# Substitutions in a minibinder for a TerB family protein

The target is a TerB family tellurite resistance protein from an Anaerolineales bacterium.

Target sequence: MKNPTVVRVTTLSVLTSLVDGQATADELDIMSREISSVFGVAEEEVRGFAQKLTDVYQKKNIAANPVALVKQGQSALGALSGRDRTKTMEIARKVANSGGLEVSEATFLDNLAQYVSRYRR

Starting binder sequence: PNKLSKESMEEMKEELLENGIPEKAANKFLKKAEKKMSHFSKKKQKELFEILIAMFIDLADVDGDIEEAAEDIDELMDIIIEFEEKLEEEEN

However plausible they look, the structures and binding effects described here are computed predictions, not measurements.

## Helix 3 and the target's P4, Y57 and Q72

Trial 1 makes two substitutions in the binder's helix 3, E to R at position 47 and L to E at position 48. Predicted affinity is much lower than for the starting design, which remains the incumbent. Both original residues lie against the target's P4, and E47 also reaches its N3. R47 keeps only the proline contact, while E48 hardly meets the ring. Trading leucine for a carboxylate beside a nonpolar ring is a plausible cost, but the paired substitutions cannot be judged separately.

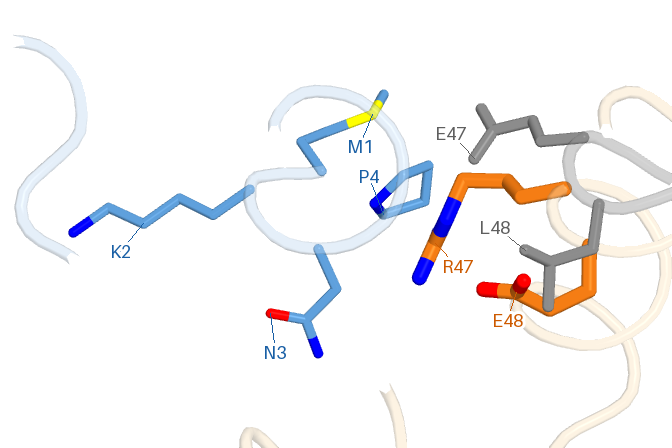
E to R at position 47 and L to E at position 48 near the target's N3 and P4, with old side chains gray, new ones orange and target residues blue. Here and below, any dashes link polar atoms that lie close in one sampled model; the text counts only contacts that most of the models share.

Trial 2 changes M to I at position 55, also in helix 3, and computed binding goes down sharply. The methionine rests against the target's Q72, whereas isoleucine only grazes Q72 and Y57. Both side chains are hydrophobic, so shape is the likelier explanation: isoleucine is shorter and branches near the backbone, and may not reach where a flexible methionine can. The incumbent keeps M55.

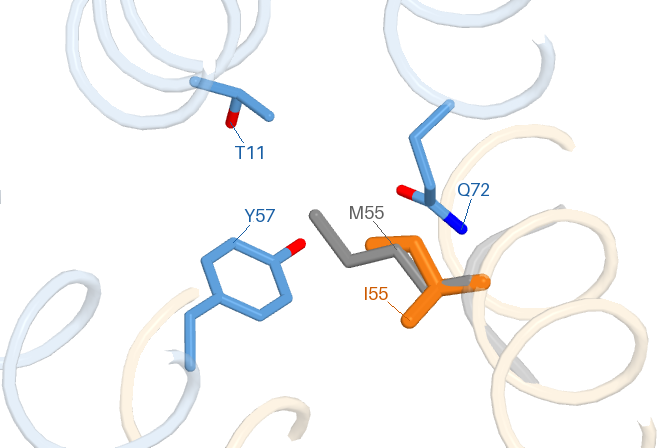
M to I at position 55, with the target's T11, Y57 and Q72.

Trial 3 combines M to K at position 55 with D to A at position 58. The pair is predicted to be harmless, but offers no gain and is not kept. K55 gives up the contact with the target's Q72 and hydrogen bonds to its T11 and Y57. A58 still touches Q72, though without the aspartate's hydrogen bond or its contact with the target's A68. Lysine is long and unbranched like methionine, which supports the idea that reach matters at position 55.

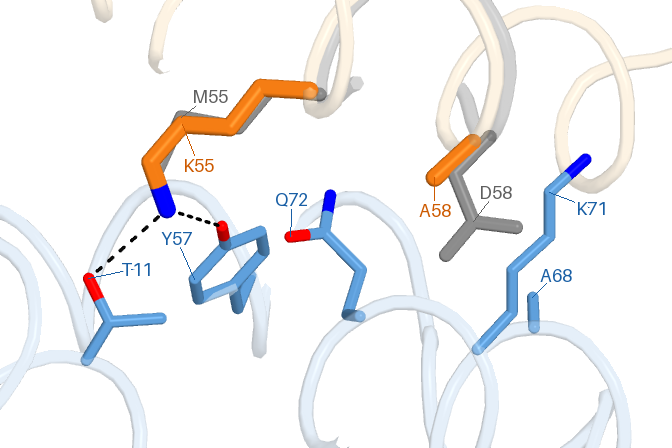
M to K at position 55 and D to A at position 58, with the target's T11, Y57, A68, K71 and Q72.

## Helix 4 and the target's F49

In trial 4, I to E at position 79 in helix 4, the binder is predicted to bind far more weakly. Isoleucine sits against the target's F49 and K52, and glutamate touches the same residues, so the loss probably lies in the chemistry. A carboxylate is costly to strip of water beside an aromatic ring, and no salt bridge with K52 appears in compensation. I79 stays.

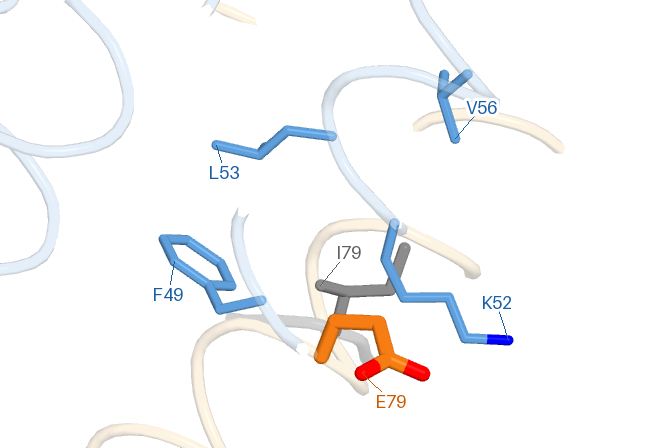
I to E at position 79, with the target's F49, K52, L53 and V56.

## Contacts around the target's A68 and N3

Trial 5 makes D to A at position 58 by itself, and predicted affinity is about the same. Alanine again keeps a contact with the target's Q72 while losing the hydrogen bond and the contact with its A68. Exposed hydrogen bonds often add little, because water can satisfy the same groups. This result also suggests that K55 is tolerated in its own right in trial 3. The incumbent is unchanged.

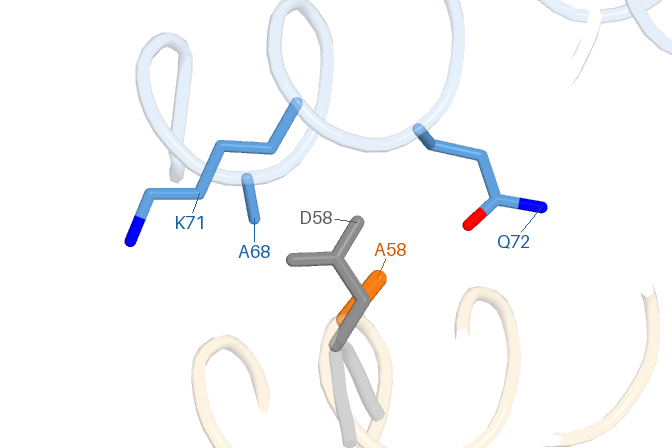
D to A at position 58, with the target's A68, K71 and Q72.

Trial 6 pairs D to M at position 61, in helix 3, with E to V at position 84, in helix 4. Computed binding goes up, and this design becomes the incumbent. D61 forms a salt bridge with the target's K71, whereas M61 settles against its N65 and A68. E84 lies on the target's P4 and V7, whereas V84 meets N3. The binder's M55 also shifts from Q72 to T11.

Both substitutions replace a charge with a nonpolar side chain, which may make these patches easier to bury. Neither is tried alone, so the credit belongs to the pair.

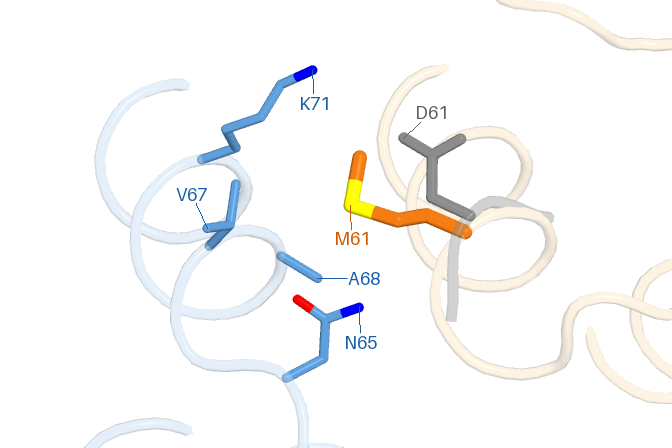
D to M at position 61, with the target's N65, V67, A68 and K71.

## Around the target's V7 and E45

Trial 7 changes I to D at position 51 and L to A at position 59, both in helix 3. The combination is predicted to be very harmful and is discarded. I51 spans the target's P4, V7 and R8, but D51 keeps only R8, with which it forms a salt bridge. L59 is only loosely in touch with the target's Y57 and K60, and A59 just brushes K60. Lost hydrophobic cover at position 51 is the likelier cause, though the alanine may contribute.

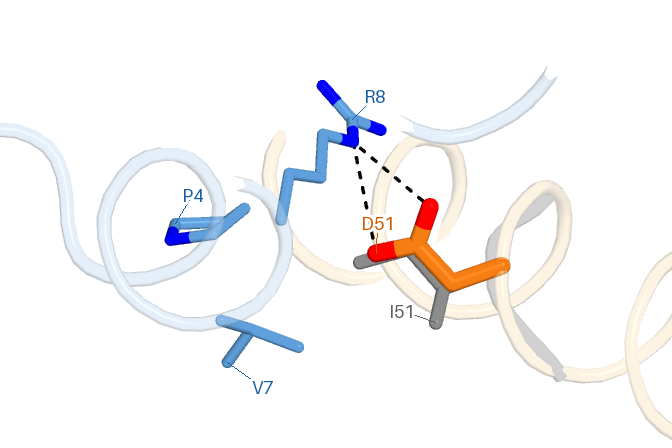
I to D at position 51, with the target's P4, V7 and R8.

Trial 8, E to Q at position 90 near the end of helix 4, leaves computed binding essentially level. E90 sits close to a like charge, the target's E45, and the neutral glutamine makes only glancing contact with E45 and A42. Relieving repulsion might be expected to help, but at this probably solvent-exposed edge there may be little to relieve. The incumbent retains E90.

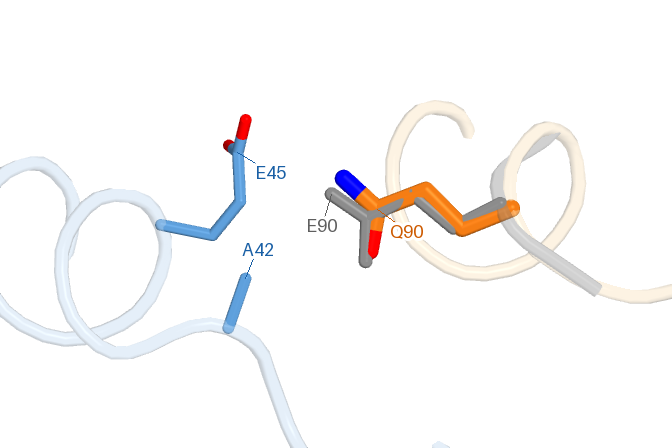
E to Q at position 90, with the target's A42 and E45.

## The polar rim at the target's Q72, K52 and K59

Trial 9 introduces D to G at position 58 and E to G at position 75. Predicted affinity hardly moves, and the incumbent stands. G58 loses the hydrogen bond to the backbone of the target's Q72 and most contact with Q72 and A68. In helix 4, E75 touches the target's V56 and forms a salt bridge with its K59, while G75 has no lasting contact. Both side chains appear dispensable, even when replaced by a residue that tends to weaken helices.

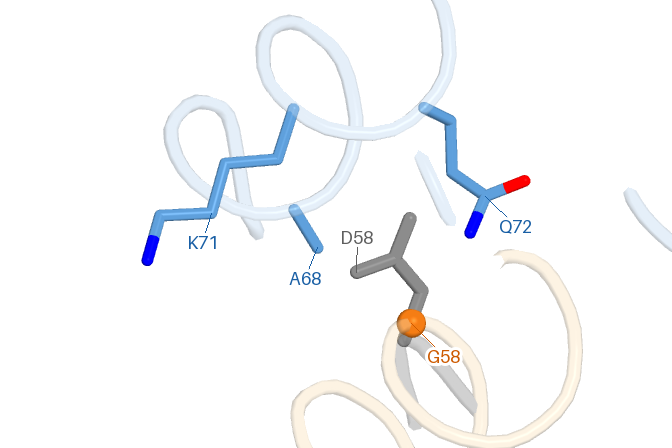
D to G at position 58, with the target's A68, K71 and Q72.

Trial 10 changes E to H at position 82 in helix 4, which is predicted to be harmless. The salt bridge with the target's K52 gives way to a faint contact from a mostly uncharged histidine. The ion pair evidently contributes little in the model, but removing it brings no gain, so E82 stays.

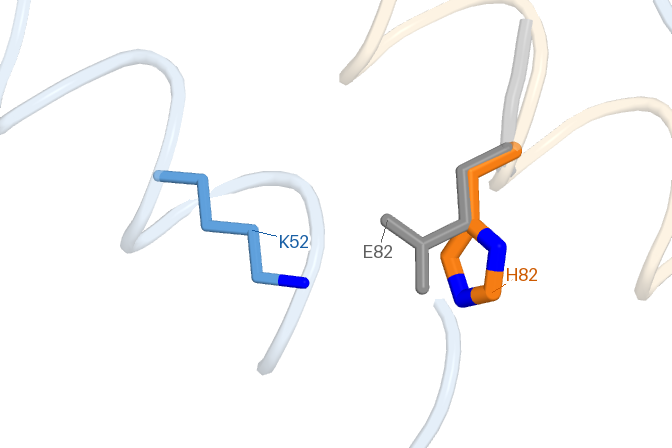
E to H at position 82, with the target's K52.

Trial 11 makes E to M at position 75 and E to M at position 88, both in helix 4. The binder is predicted to bind about as tightly as the incumbent, and neither is kept. M75 loses the salt bridge with the target's K59 and only skims V56. M88 loses the glutamate's slight contact with the target's N3. A hydrophobic side chain presumably earns little unless it finds a surface to cover.

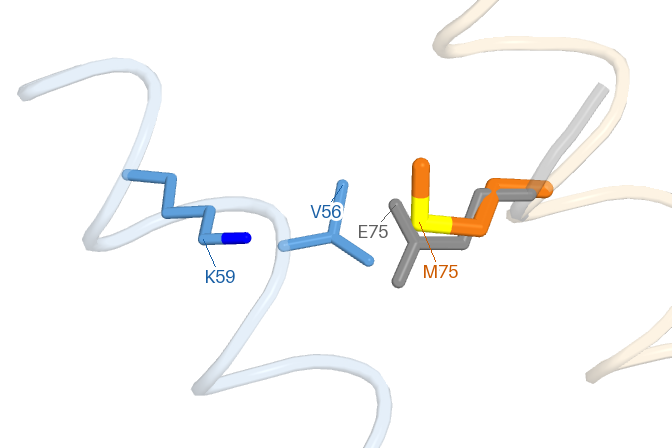
E to M at position 75, with the target's V56 and K59.

In trial 12, M to D at position 55 comes with E to D at position 75. Predicted affinity is lower, and the pair is dropped. D55 loses the methionine's contact with the target's T11 and scarcely reaches Y57. D75 loses both the V56 contact and the salt bridge with K59. Since glycine and methionine are tolerated at position 75, suspicion falls on position 55, where another short side chain, isoleucine, also fares poorly.

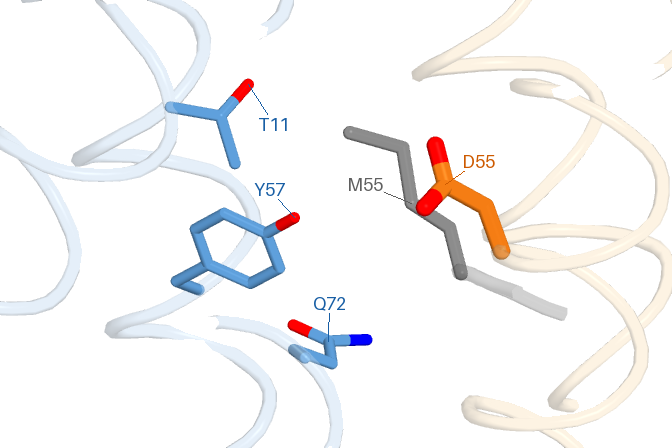
M to D at position 55, with the target's T11, Y57 and Q72.

## The flanking contacts at the target's R8 and K52

Trial 13 changes E to S at position 50 in helix 3, with no clear change in computed binding. Serine is too short and uncharged to keep the salt bridge with the target's R8. However, the binder's E47 now forms its own salt bridge with that arginine, along with a backbone hydrogen bond, which may cover the loss. The incumbent keeps E50.

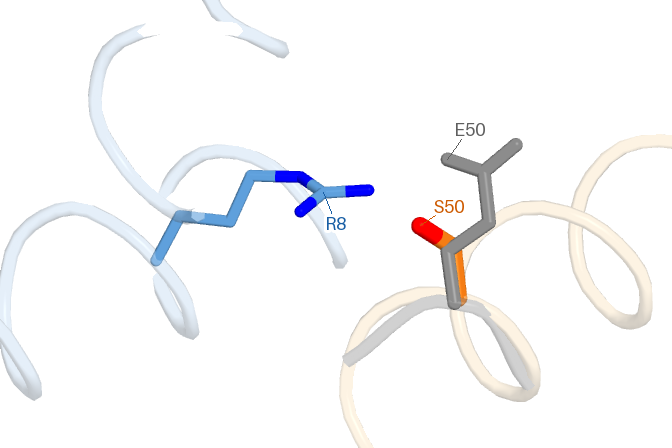
E to S at position 50, with the target's R8.

Trial 14, E to Q at position 82, leaves predicted affinity where it is and is not carried forward. Glutamine has nearly the shape of glutamate without the charge, and it holds no steady contact with the target. As with histidine here, the salt bridge to the target's K52 seems expendable.

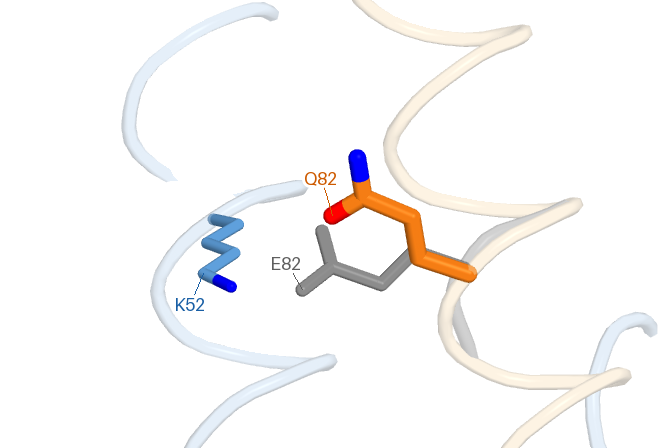
E to Q at position 82, with the target's K52.

Trial 15 combines E to Y at position 47 with E to L at position 88. The binder is predicted to bind more weakly, so the incumbent stands. E47 touches the target's P4, while Y47 spreads over P4, T5 and R8 and hydrogen bonds to R8. L88, like the glutamate, only brushes the target's N3. Meanwhile the binder's L48 and I51 lose P4, and its M55 loses T11. The bulky ring may displace useful neighbors, although a role for L88 cannot be excluded.

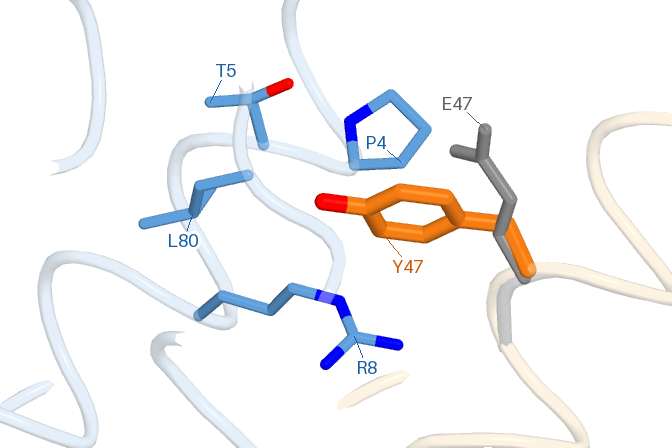
E to Y at position 47, with the target's P4, T5, R8 and L80.

## Helix 4 beside the target's K60

Trial 16 makes E to M at position 68 and I to M at position 80, both in helix 4. Computed binding holds steady, and neither is adopted. M68 replaces a salt bridge with the target's K60 by a marginal contact. I80 touches the target's V7 and F49, whereas M80 keeps only V7, and the binder's F83 gains a contact with the target's V46. Position 80 seems to allow some change of shape while it stays hydrophobic.

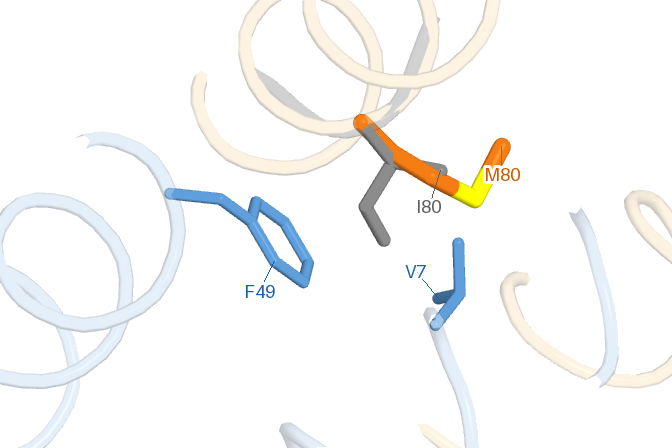
I to M at position 80, with the target's V7 and F49.

Trial 17, E to T at position 68, is predicted to be harmless. The short, neutral threonine loses the salt bridge and is left at the fringe of the target's K60. Together with the methionine result, this suggests that the charge here is optional. The incumbent is unchanged.

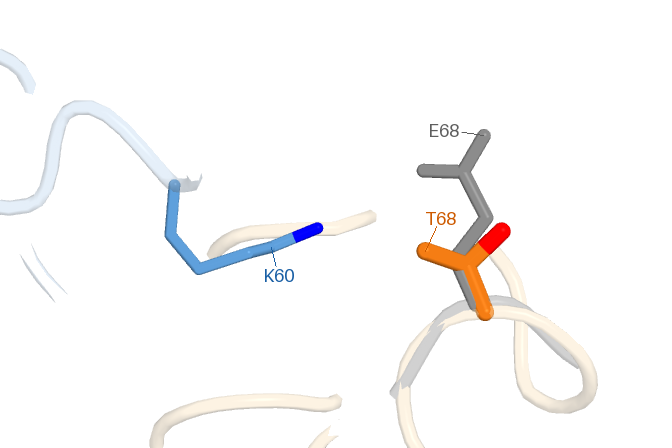
E to T at position 68, with the target's K60.

Trial 18 changes D to G at position 72 in helix 4. Predicted affinity is higher, and this design becomes the incumbent. D72 lies against the target's K60 and forms a salt bridge with it, whereas G72 only lightly meets K60 and V56. The binder's E68 also loses its salt bridge with K60, but its L59 gains contact with that lysine, and its M61 reaches the target's V67 and K71. The lost contacts do not explain the gain; removing the side chain may let the end of helix 3 settle closer.

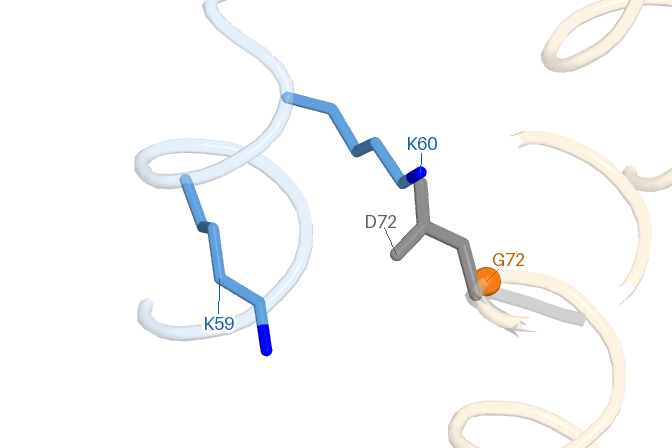
D to G at position 72, with the target's K59 and K60.

## What the target wants from a binder

The design from trial 18 is the best overall. It carries D to M at position 61, D to G at position 72 and E to V at position 84, and its predicted affinity is much higher than that of the starting design.

Final binder sequence: PNKLSKESMEEMKEELLENGIPEKAANKFLKKAEKKMSHFSKKKQKELFEILIAMFIDLAMVDGDIEEAAEGIDELMDIIIEFVEKLEEEEN

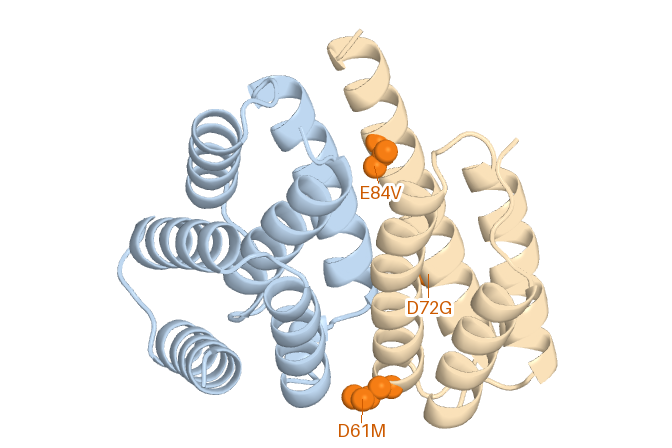
The final complex, with the target pale blue, the binder pale orange and the side chains that differ from the start as orange spheres.

The predictions favor hydrophobic cover from helices 3 and 4. The clearest case is the binder's I79 against the target's F49, followed by I51 and L48 around the target's P4, whose evidence comes from paired substitutions. Position 80 accepts isoleucine or methionine. The binder's F83 spans the target's V6, V7, E45 and F49 and looks central, but is never varied.

Position 55 is best served by a long, unbranched side chain such as methionine or lysine. The predictions also favor methionine at 61 together with valine at 84, and glycine over aspartate at 72. The polar contacts from binder positions 50, 58, 68, 75 and 82 appear individually dispensable, and neutralizing position 90 brings no gain.

The predictions argue against acidic residues at 48, 51 and 79, short or branched ones at 55 and, less certainly, bulky ones at 47. On this target, nonpolar fit appears to be worth more than an added salt bridge.